# Mutating an antibody Fv against a YopX domain protein

The starting design is an antibody Fv that rests, mainly through its heavy chain, on a YopX domain-containing protein from Bacteroidota. Residues are numbered sequentially along each chain.

Target sequence: MKYFKRHWDENRGDQYEIWGKSVWFFETGNNGEVLRQIEVYENGKILKYDNQNLEDEFGGLSDQNLDLSEFENYSIDKDEFENKWK

Starting design: VH: EVQLQESGPGLVKPSQSLSLTCTVTGYSIEDERTWNWLRQLPGNKLEWMGYIFGFVGTNYNPSLKRRISITRDTSKNQFFLQLNSVTTEDTATYYCARVDEKTPPGLGYWGQGTSVTVSS VL: DIQMTQTTSSLSASLGDRVTISCRASQDVSNYLNWYQQKPDGTVKLLIYYASNLYSGVPSRFSGSGSGTDYSLTISNLDQDDIATYFCQQYGSLPYTFGGGTKLEIK

Structure prediction before any mutation:
């Protein structure tokens, strides 16, 4: 399992624009399949997705693998991910 | 200036997948918030299909019932629509569109549209 | 889903006229409503956002009004370039939904 944390430096661009910018957390397989996903917004909103909670009115779990070469400098350990997931 | 161009097959057989490409020029798709697919069905019926945002965030119209996938390739500055298990009811003109950064979620930039017929 | 209704599907008017196109939502959309113009060649442009704000580059003879469930697009001093189909679109909740369109013709 691989774990990542990365800033998205833009607002959403939908009706939730006022949520602000976000930090994204990913748990992936070795080939980049997204297994769990956390989105943390500046207004305090937190969205969490996995195979039991695939989607809601705000989005869903990625159905596209992460390009791991784009995320190699954003690795975090499992404990940091789990602390945000809980 | 931002320009969007749809491309893909104009004819798809029932039960197959429809695959379309939106090629973006004038801006990086990493710098924009939502990249949308829409379609116009017979009878002027415009339908929002979904968007991609952030790194890999997506939001889809529930009417498409997990048949839809929207992806992107940032190295080519393109994003894609895949619609699985098509029927003749998926015959439409398909548009890609970008939200305007000052008027979200208003779609300020549209492709010219591409006609897709689903037929045997 | 919020249903958007444009009861007038076709409208005929003369150059220089003032026309109003109506749009009704099945529930309150709190001014989260856009208007789009689709030209006969299929080209689509945003006209009005947030019910009444004019999008950049749109002539001031276009205006939007309304609140709650009832919204209108007004086009003053009609010219030939206004031959198009006009759609309202709500974004108060997902999925985004469009009205059935109102086709404007110049006689």
């Amino acid at each position: 399992m691989k774990y990542f944390k990365r800033h998205w430096d833009e607002n959403r661009g939908d009706q939730y624009e006022i949520w602000g910018k976000s930090v994204w957390f990913f748990e992936t397989g070795n080939n980049g399949e997204v297994l769990r996903q956390i989105e943390v917004y500046e207004n305090g909103k937190i969205l969490k997705y996995d195979n039991q909670n695939l989607e809601d009115e705000f989005g869903g779990l990625s159905d596209q693998n992460l390009d791991l070469s784009e995320f190699e400098n954003y690795s975090i350990d499992k404990d940091e991910f789990e602390n945000k997931w809980k | 200036e931002v320009q969007l161009q749809e491309s893909g097959p104009g004819l798809v057989k029932p039960s197959q997948s429809l695959s379309l490409t939106c090629t973006v020029t004038g801006y990086s798709i990493e710098d924009e918030r939502t990249w949308n697919w829409l379609r116009q069905l017979p009878g002027n019926k415009l339908e929002w299909m979904g968007y991609i945002f952030g790194f890999v965030g997506t939001n889809y119209n529930p009417s498409l019932k997990r048949r839809i996938s929207i992806t992107r390739d940032t190295s080519k500055n393109q994003f894609f629509l895949q619609l699985n298990s098509v029927t003749t009811e998926d015959t439409a003109t398909y548009y890609c569109a970008r939200v305007d950064e000052k008027t979200p979620p208003g779609l300020g930039y549209w492709g010219q549209g591409t006609s897709v017929t689903v037929s045997s | 889903d919020i249903q958007m209704t444009q009861t007038t599907s076709s409208l005929s008017a003369s150059l220089g006229d003032r026309v109003t196109i109506s749009c009704r939502a099945s529930q309150d959309v709190s001014n989260y409503l856009n208007w789009y113009q689709q030209k006969p060649d299929g080209t689509v442009k945003l006209l009005i956002y947030y019910a009444s704000n004019l999008y950049s580059g749109v002539p001031s003879r276009f205006s939007g009004s309304g609140s709650g469930t009832d919204y209108s697009l007004t086009i003053s001093n009609l010219d030939q370039d206004d031959i198009a189909t006009y759609f309202c679109q709500q974004y108060g909740s997902l999925p985004y939904t469009f009205g059935g369109g109102t086709k404007l013709e110049i006689k």

Heavy-chain Phe55, in CDR-H2, lies in a largely aromatic patch formed by target Arg6, His7, Trp8, Trp24, Phe26 and Phe71. Heavy-chain Arg33 forms salt bridges with target Glu10 and Glu17, CDR-H3 covers the target loop around Gly13, and light-chain Tyr96 hydrogen-bonds to target Gln15.

All structures and outcomes here come from computation, not from experiment.

## Round 1: heavy-chain p.Asp31Glu and p.Tyr60Pro

The predicted binding outlook is negative, so the starting design remains the running best. Either acid at position 31 only grazes target Glu10. Pro60 loses the tyrosine's hydrogen bond to target Asp63, and the backbone bond from heavy-chain Arg72 to target Gln64 also disappears. Loosening this target loop plausibly explains the decline.

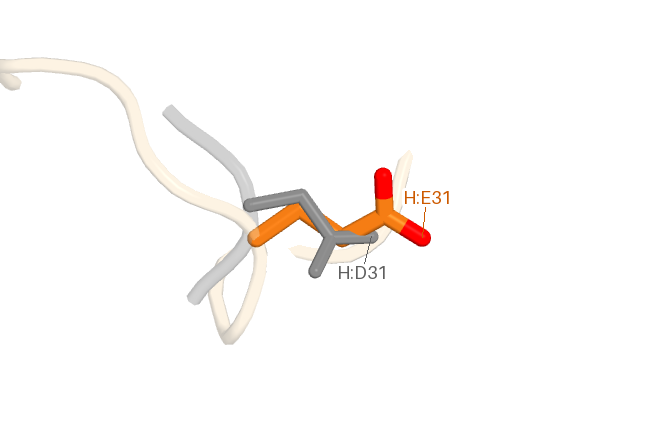
Heavy-chain p.Asp31Glu, old side chain gray and new orange; target residues, blue in close-ups, are too distant to appear here. Throughout, dashed lines are the polar contacts of just the one model drawn; the description keeps to bonds found in a majority of the models.

## Round 2: heavy-chain p.Glu30Met, p.Gly54His and p.Val56Thr

Modelled binding deteriorates versus the running best. Met30 removes a negative charge near target Glu70, and His54 presses against target Trp8 and Trp24. However, Thr56 loses valine's hydrophobic contacts with target Phe26 and Leu66, and heavy-chain Phe55 leaves target His7. The aromatic patch may fit less well.

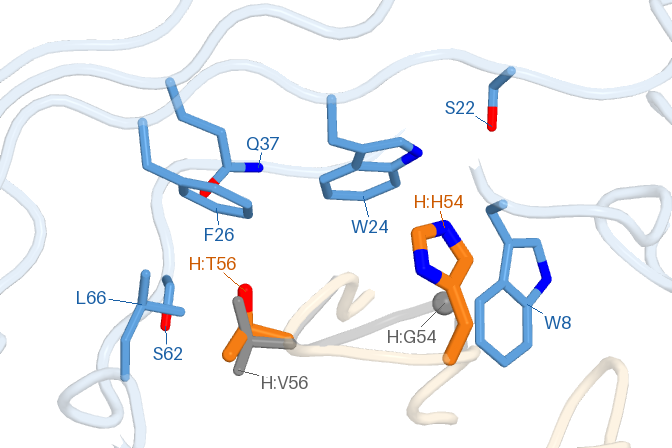
Heavy-chain p.Val56Thr and p.Gly54His with target Trp8, Trp24, Phe26, Ser62 and Leu66.

## Round 3: heavy-chain p.Arg33Val and p.Pro105His

In this mutant, predicted binding is greatly diminished. No reliable pose emerges, so only the old contacts offer clues. Valine cannot reproduce arginine's salt bridges to target Glu10 and Glu17, and histidine replaces a compact proline that rests on target Asp14.

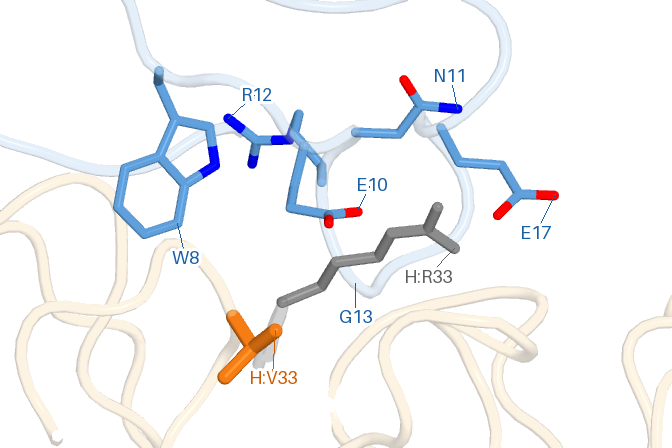
Heavy-chain p.Arg33Val with target Glu10, Asn11, Arg12, Gly13 and Glu17.

## Round 4: heavy-chain p.Asn59Arg and p.Pro104Phe

The computed outlook for binding is strongly negative, and the antibody cannot be placed with confidence. In the running best, Asn59 hydrogen-bonds to the backbone of target Glu57, while Pro104 lies against target Gly13 and Glu17. Both replacements are much larger and may not fit.

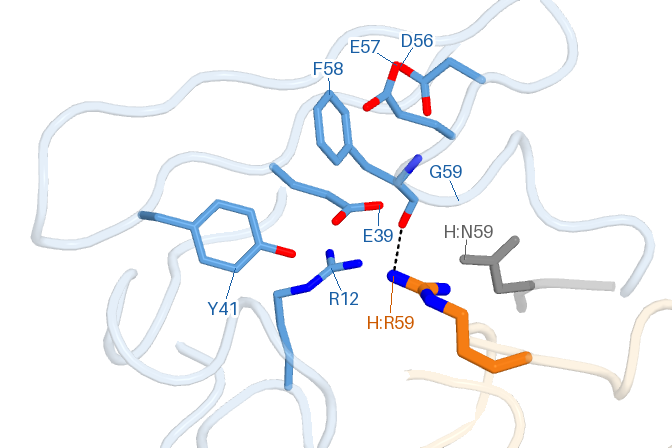
Heavy-chain p.Asn59Arg with target Arg12, Glu39, Tyr41 and Glu57.

## Round 5: heavy-chain p.Gly54Glu and p.Pro105Leu, light-chain p.Ser93His

Predicted binding falls far below the running best, leaving no trustworthy pose. Glu54 would bring a charge beside target Trp8 and Trp24, and Leu105 removes the rigid ring next to target Asp14. Light-chain Ser93 only brushes target Gln15, making the heavy-chain mutations likelier causes.

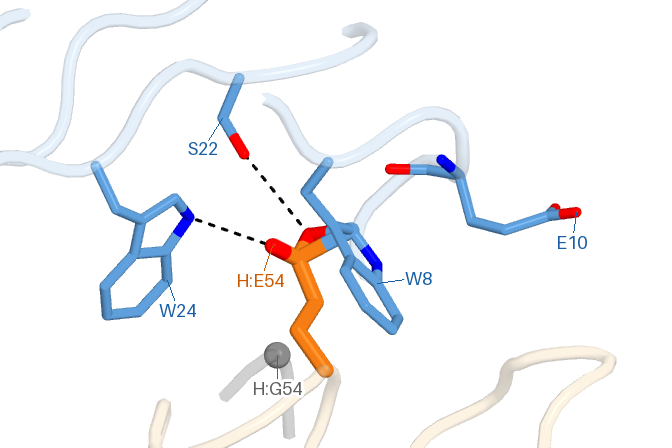
Heavy-chain p.Gly54Glu with target Trp8, Glu10, Ser22 and Trp24.

## Round 6: heavy-chain p.Val56Gly, light-chain p.Leu94Phe

This mutant shows greatly enhanced predicted binding and becomes the running best. Gly56 trades valine's packing against target Phe26, Ser62 and Leu66 for a backbone hydrogen bond to Ser62. Nearby, heavy-chain Thr58 pairs backbones with target Gly60, heavy-chain Tyr51 hydrogen-bonds to target Arg12, and heavy-chain Phe53 reaches target Trp8.

Removing a branched side chain seems to let CDR-H2 settle closer. Light-chain Phe94 also packs against target Glu57, which leucine scarcely reaches, so either mutation may contribute.

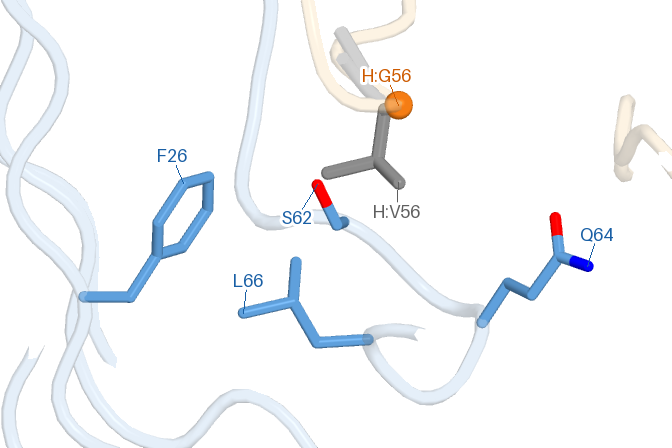
Heavy-chain p.Val56Gly with target Phe26, Ser62, Gln64 and Leu66.

## Round 7: heavy-chain p.Glu30Lys and p.Thr103Gly

The modelled binding outlook is negative. Lys30 turns a like-charge encounter with target Glu70 into a salt bridge, but heavy-chain Pro104 loses its hold on target Gly13 and Glu17. Although Thr103 makes no stable contact itself, a flexible glycine there may unsettle its neighbor.

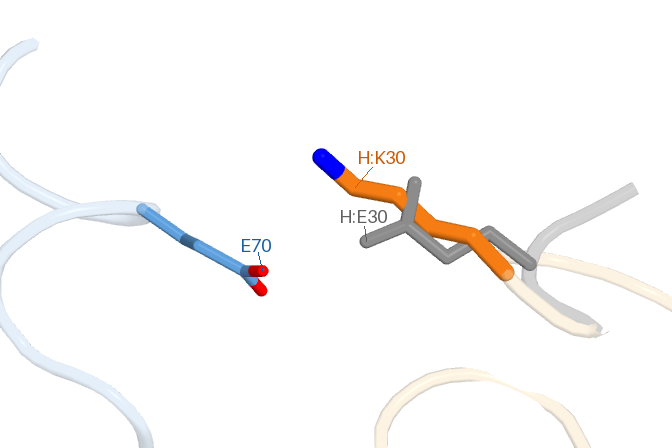
Heavy-chain p.Glu30Lys with target Glu70.

## Round 8: heavy-chain p.Gly54Ala and p.Gly56Asn

Binding is expected to weaken relative to the running best. Ala54 adds packing against target Trp8 and Trp24, while Asn56 keeps the backbone bond to target Ser62 and reaches Gln64. Yet heavy-chain Asn59 loses its bond to the backbone of target Glu57. The new contacts may reflect crowding where glycine allows a close approach.

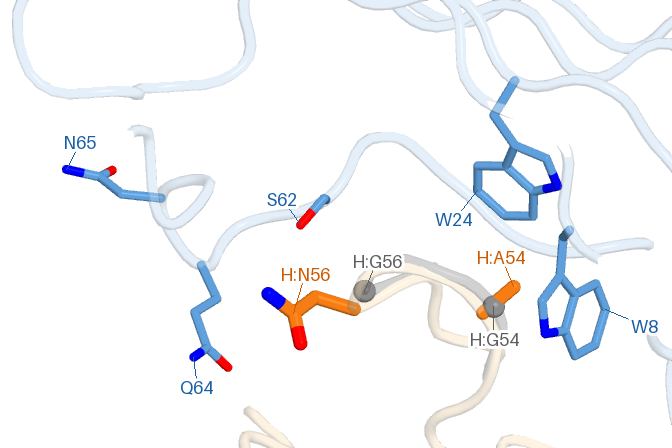
Heavy-chain p.Gly56Asn and p.Gly54Ala with target Trp8, Trp24, Ser62 and Gln64.

## Round 9: heavy-chain p.Glu30Lys and p.Thr34Asn

Predicted binding is enhanced in this mutant, and both mutations are carried forward. Lys30 again pairs with target Glu70. Asn34 hydrogen-bonds to the backbone of both target Arg12 and Gly13, whereas threonine bonds only to Gly13. Heavy-chain Asp31 gains a salt bridge to target Arg6 and a backbone bond to Trp8, although heavy-chain Arg33 loses some packing.

An amide can both donate and accept hydrogen bonds, which probably suits this exposed backbone. The contrast with round 7 shows that the Lys30 salt bridge does not settle the outcome alone.

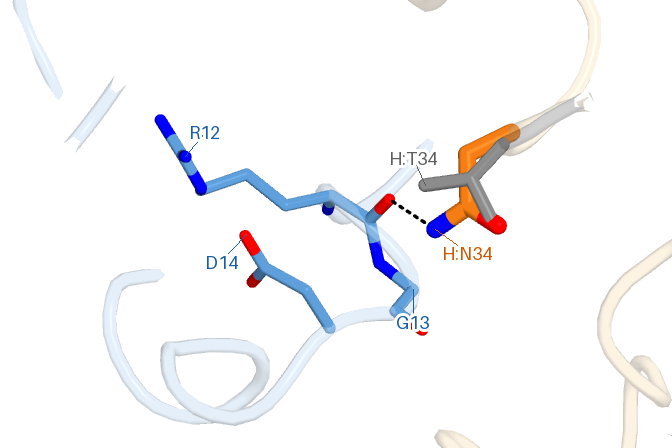
Heavy-chain p.Thr34Asn with target Arg12, Gly13 and Asp14.

## Round 10: heavy-chain p.Lys30Glu and p.Glu32Gly

The predicted binding outlook is neutral, and the running best stands. Glu30 restores the like charge beside target Glu70, while Gly32 removes one beside target Glu10. Heavy-chain Asp31 loses its bonds to target Arg6 and Trp8. The gains and losses may roughly cancel.

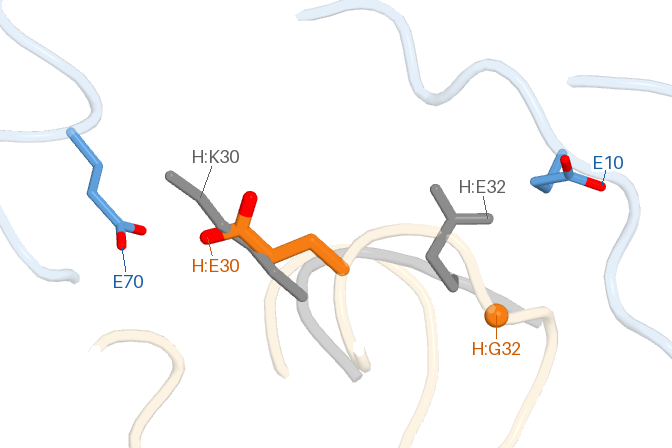
Heavy-chain p.Lys30Glu and p.Glu32Gly with target Glu10 and Glu70.

## Round 11: heavy-chain p.Asp31Gln, p.Phe55Val and p.Gly56Arg

Computed binding deteriorates sharply versus the running best, and the pose shifts. Gln31 forfeits the salt bridge to target Arg6. Val55 retains target Trp8 and Phe71 but loses Arg6, His7, Trp24 and Phe26, while Arg56 leans on target Trp24 instead of bonding to Ser62. Valine is probably too small for the patch, though all three mutations could contribute.

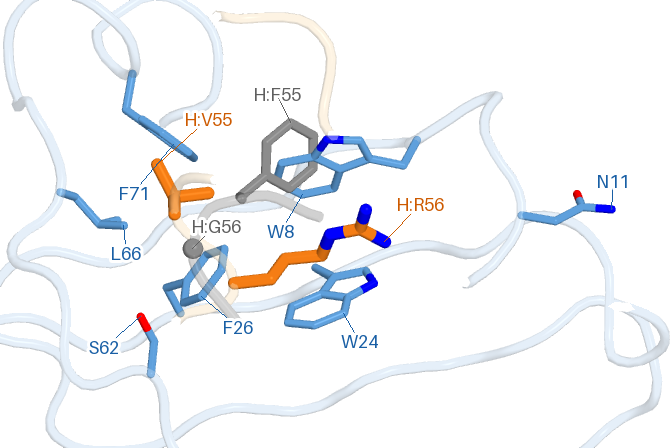
Heavy-chain p.Phe55Val and p.Gly56Arg with target Trp8, Trp24, Phe26, Ser62 and Phe71.

## Round 12: heavy-chain p.Lys30Glu, p.Glu32Gly and p.Lys102Gly

Modelled binding is roughly preserved, and the mutant is not kept. The charge trade at target Glu70 and Glu10 repeats round 10. The only addition is at position 102, where neither lysine nor glycine steadily touches the target, so that side chain appears dispensable.

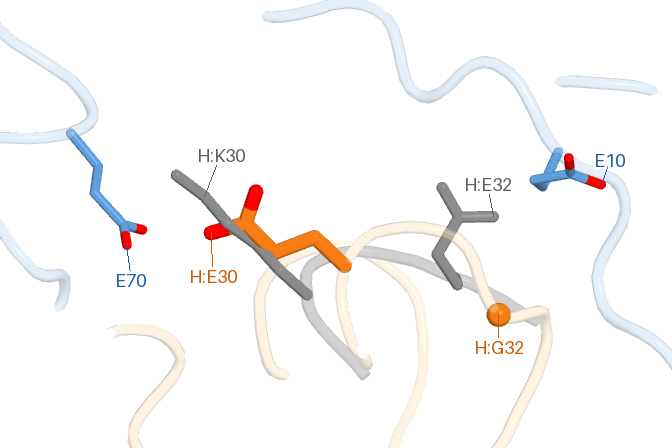
Heavy-chain p.Glu32Gly and p.Lys30Glu with target Glu10 and Glu70.

## Round 13: heavy-chain p.Phe55Trp and p.Thr58Leu

The computed binding outlook is negative. Trp55 occupies the same aromatic patch and hydrogen-bonds to the backbone of target His7. Leu58 keeps the backbone pairing with target Gly60 and adds packing against Ser62 and Asp63. These local gains do not explain the decline, but heavy-chain Asp31 loses its bonds to target Arg6 and Trp8, perhaps displaced by the larger ring.

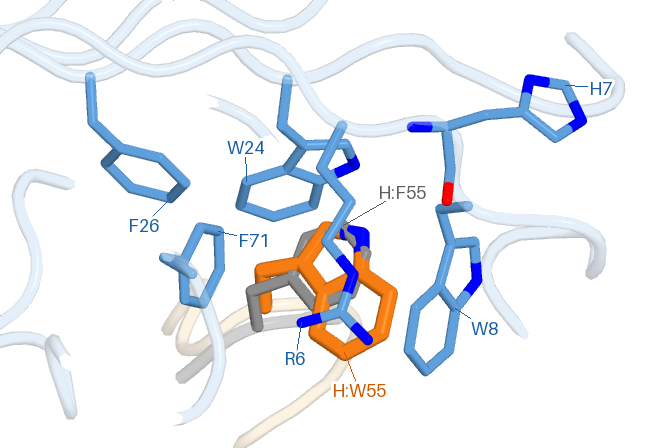
Heavy-chain p.Phe55Trp with target Arg6, His7, Trp8, Trp24, Phe26 and Phe71.

## Round 14: heavy-chain p.Gly57Tyr, light-chain p.Tyr96Asp

Predicted binding drops steeply from the running best. Heavy-chain Tyr57 reaches target Trp24, Gln37 and Glu39, but its neighbor Gly56 loses the bond to target Ser62, suggesting that bulk pries the loop away. Light-chain position 96 only skims the target before and after, although aspartate there could be repelled by target Asp14.

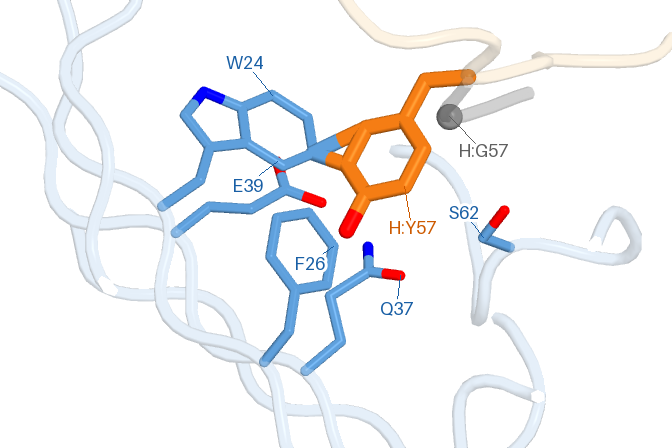
Heavy-chain p.Gly57Tyr with target Trp24, Gln37, Glu39 and Ser62.

## Round 15: heavy-chain p.Lys30Arg, p.Phe55Thr and p.Pro105Ile

Expected binding is greatly diminished in this mutant, whose placement is uncertain. Arg30 conserves the charge facing target Glu70. The likelier causes are Thr55, which lacks a ring for the aromatic patch, and Ile105, which replaces the proline against target Asp14.

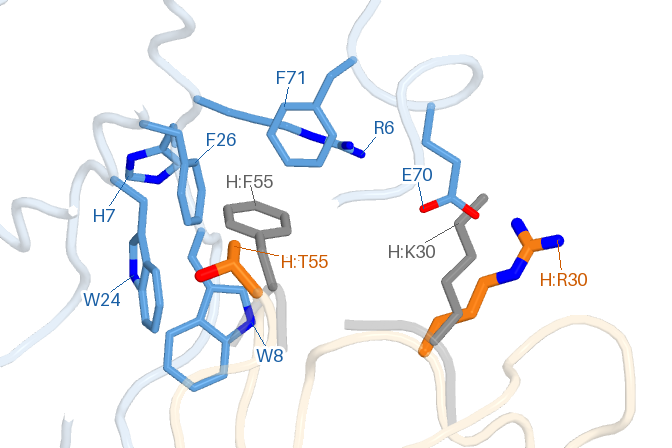
Heavy-chain p.Phe55Thr and p.Lys30Arg, laid onto the earlier design's pose, with target Trp8, Trp24, Phe26, Glu70 and Phe71.

## Round 16: heavy-chain p.Glu32Gly and p.Tyr60Lys, light-chain p.Gly92Tyr

The predicted binding outlook is positive, and all three mutations enter the running best. Gly32 removes the like charge near target Glu10, this time with heavy-chain Lys30 retained. Lys60 forms a salt bridge with target Asp63, which tyrosine by now hardly touches, and heavy-chain Ser69 and Ile70 also engage that aspartate. Heavy-chain Asp31 again loses its bonds, so they appear nonessential.

Better charge matching is a reasonable explanation. Light-chain Tyr92, like the glycine it replaces, merely grazes target Gln15, and its contribution is unknown.

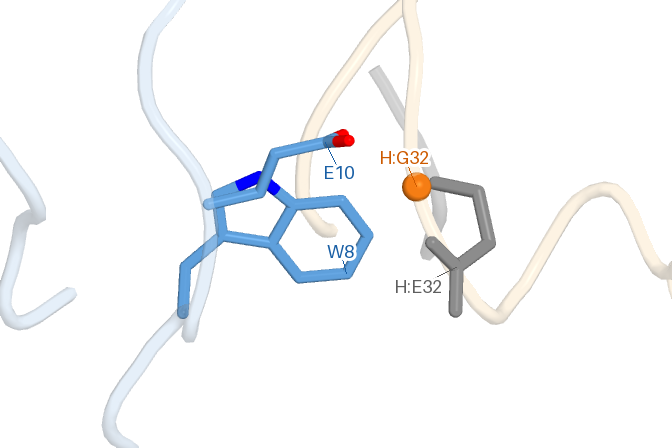
Heavy-chain p.Glu32Gly with target Trp8 and Glu10.

## Round 17: heavy-chain p.Gly54Phe and p.Asn59Ser

Modelled binding is far weaker than for the running best, and no dependable pose is found. Phe54 probably crowds target Trp8 and Trp24. Serine may be too short to replace Asn59, which now bonds to the backbone of target Phe58 and rests against target Gly59.

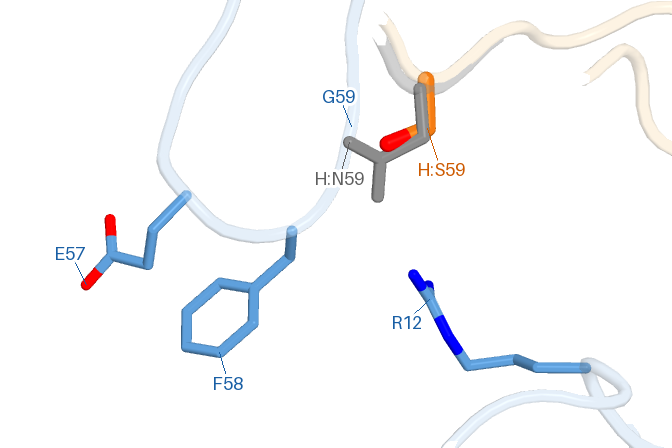
Heavy-chain p.Asn59Ser, laid onto the earlier design's pose, with target Arg12, Glu57, Phe58 and Gly59.

## Round 18: heavy-chain p.Thr58Val, light-chain p.Ser93Ala and p.Phe94Ile

Predicted binding is about preserved in this mutant, leaving the running best unchanged. Heavy-chain Val58 keeps the bond to target Gly60, which needs only backbone atoms. Light-chain position 93 stays marginal to target Gln15, and light-chain Ile94 touches target Glu57, whereas phenylalanine by now lies against Asp14, Gln15 and Tyr16. These positions seem tolerant.

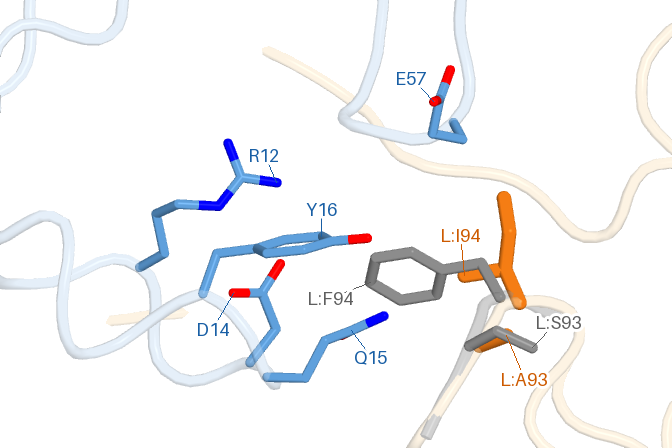
Light-chain p.Phe94Ile and p.Ser93Ala with target Asp14, Gln15, Tyr16 and Glu57.

## The resulting design

The overall best is the round 16 design, predicted to bind far better than the start, with a confidently modelled interface. It carries heavy-chain p.Glu30Lys, p.Glu32Gly, p.Thr34Asn, p.Val56Gly and p.Tyr60Lys, with light-chain p.Gly92Tyr and p.Leu94Phe.

Final sequence: VH: EVQLQESGPGLVKPSQSLSLTCTVTGYSIKDGRNWNWLRQLPGNKLEWMGYIFGFGGTNKNPSLKRRISITRDTSKNQFFLQLNSVTTEDTATYYCARVDEKTPPGLGYWGQGTSVTVSS VL: DIQMTQTTSSLSASLGDRVTISCRASQDVSNYLNWYQQKPDGTVKLLIYYASNLYSGVPSRFSGSGSGTDYSLTISNLDQDDIATYFCQQYYSFPYTFGGGTKLEIK

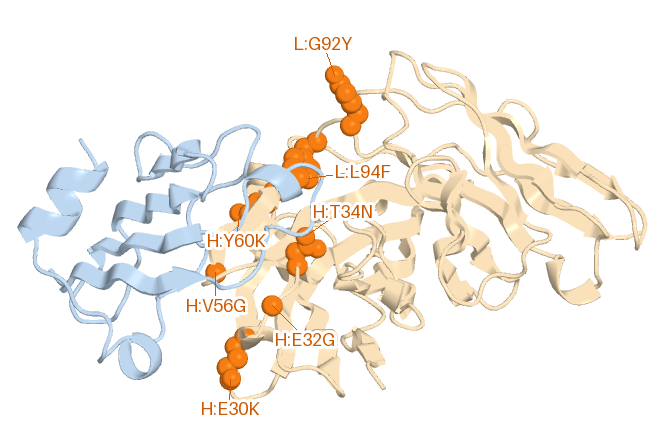
The final complex, target pale blue and binder pale orange, with side chains that differ from the start as orange spheres.

## What this target wants from a binder

Because mutations come in groups, preferences at single positions are inferences. The predictions favor phenylalanine at heavy-chain 55 for the target's aromatic patch, with glycines at heavy-chain 54, 56 and 57 letting the backbone approach target Gly60 and Ser62. They favor asparagines at heavy-chain 34 and 59 to bond with the target backbone, and prolines at heavy-chain 104 and 105 against target Gly13 and Asp14.

Around this core, the predictions favor positive charges facing acids: heavy-chain Arg33 at target Glu10 and heavy-chain Lys60 at target Asp63. Heavy-chain Lys30 is less certain, since its salt bridge is not among the final contacts. Heavy-chain 58 and 102 and light-chain 93 and 94 allow some variation.

The predictions disfavor bulk in place of the CDR-H2 glycines, resizing heavy-chain Phe55, replacing the CDR-H3 prolines, and placing acids opposite the target's acids.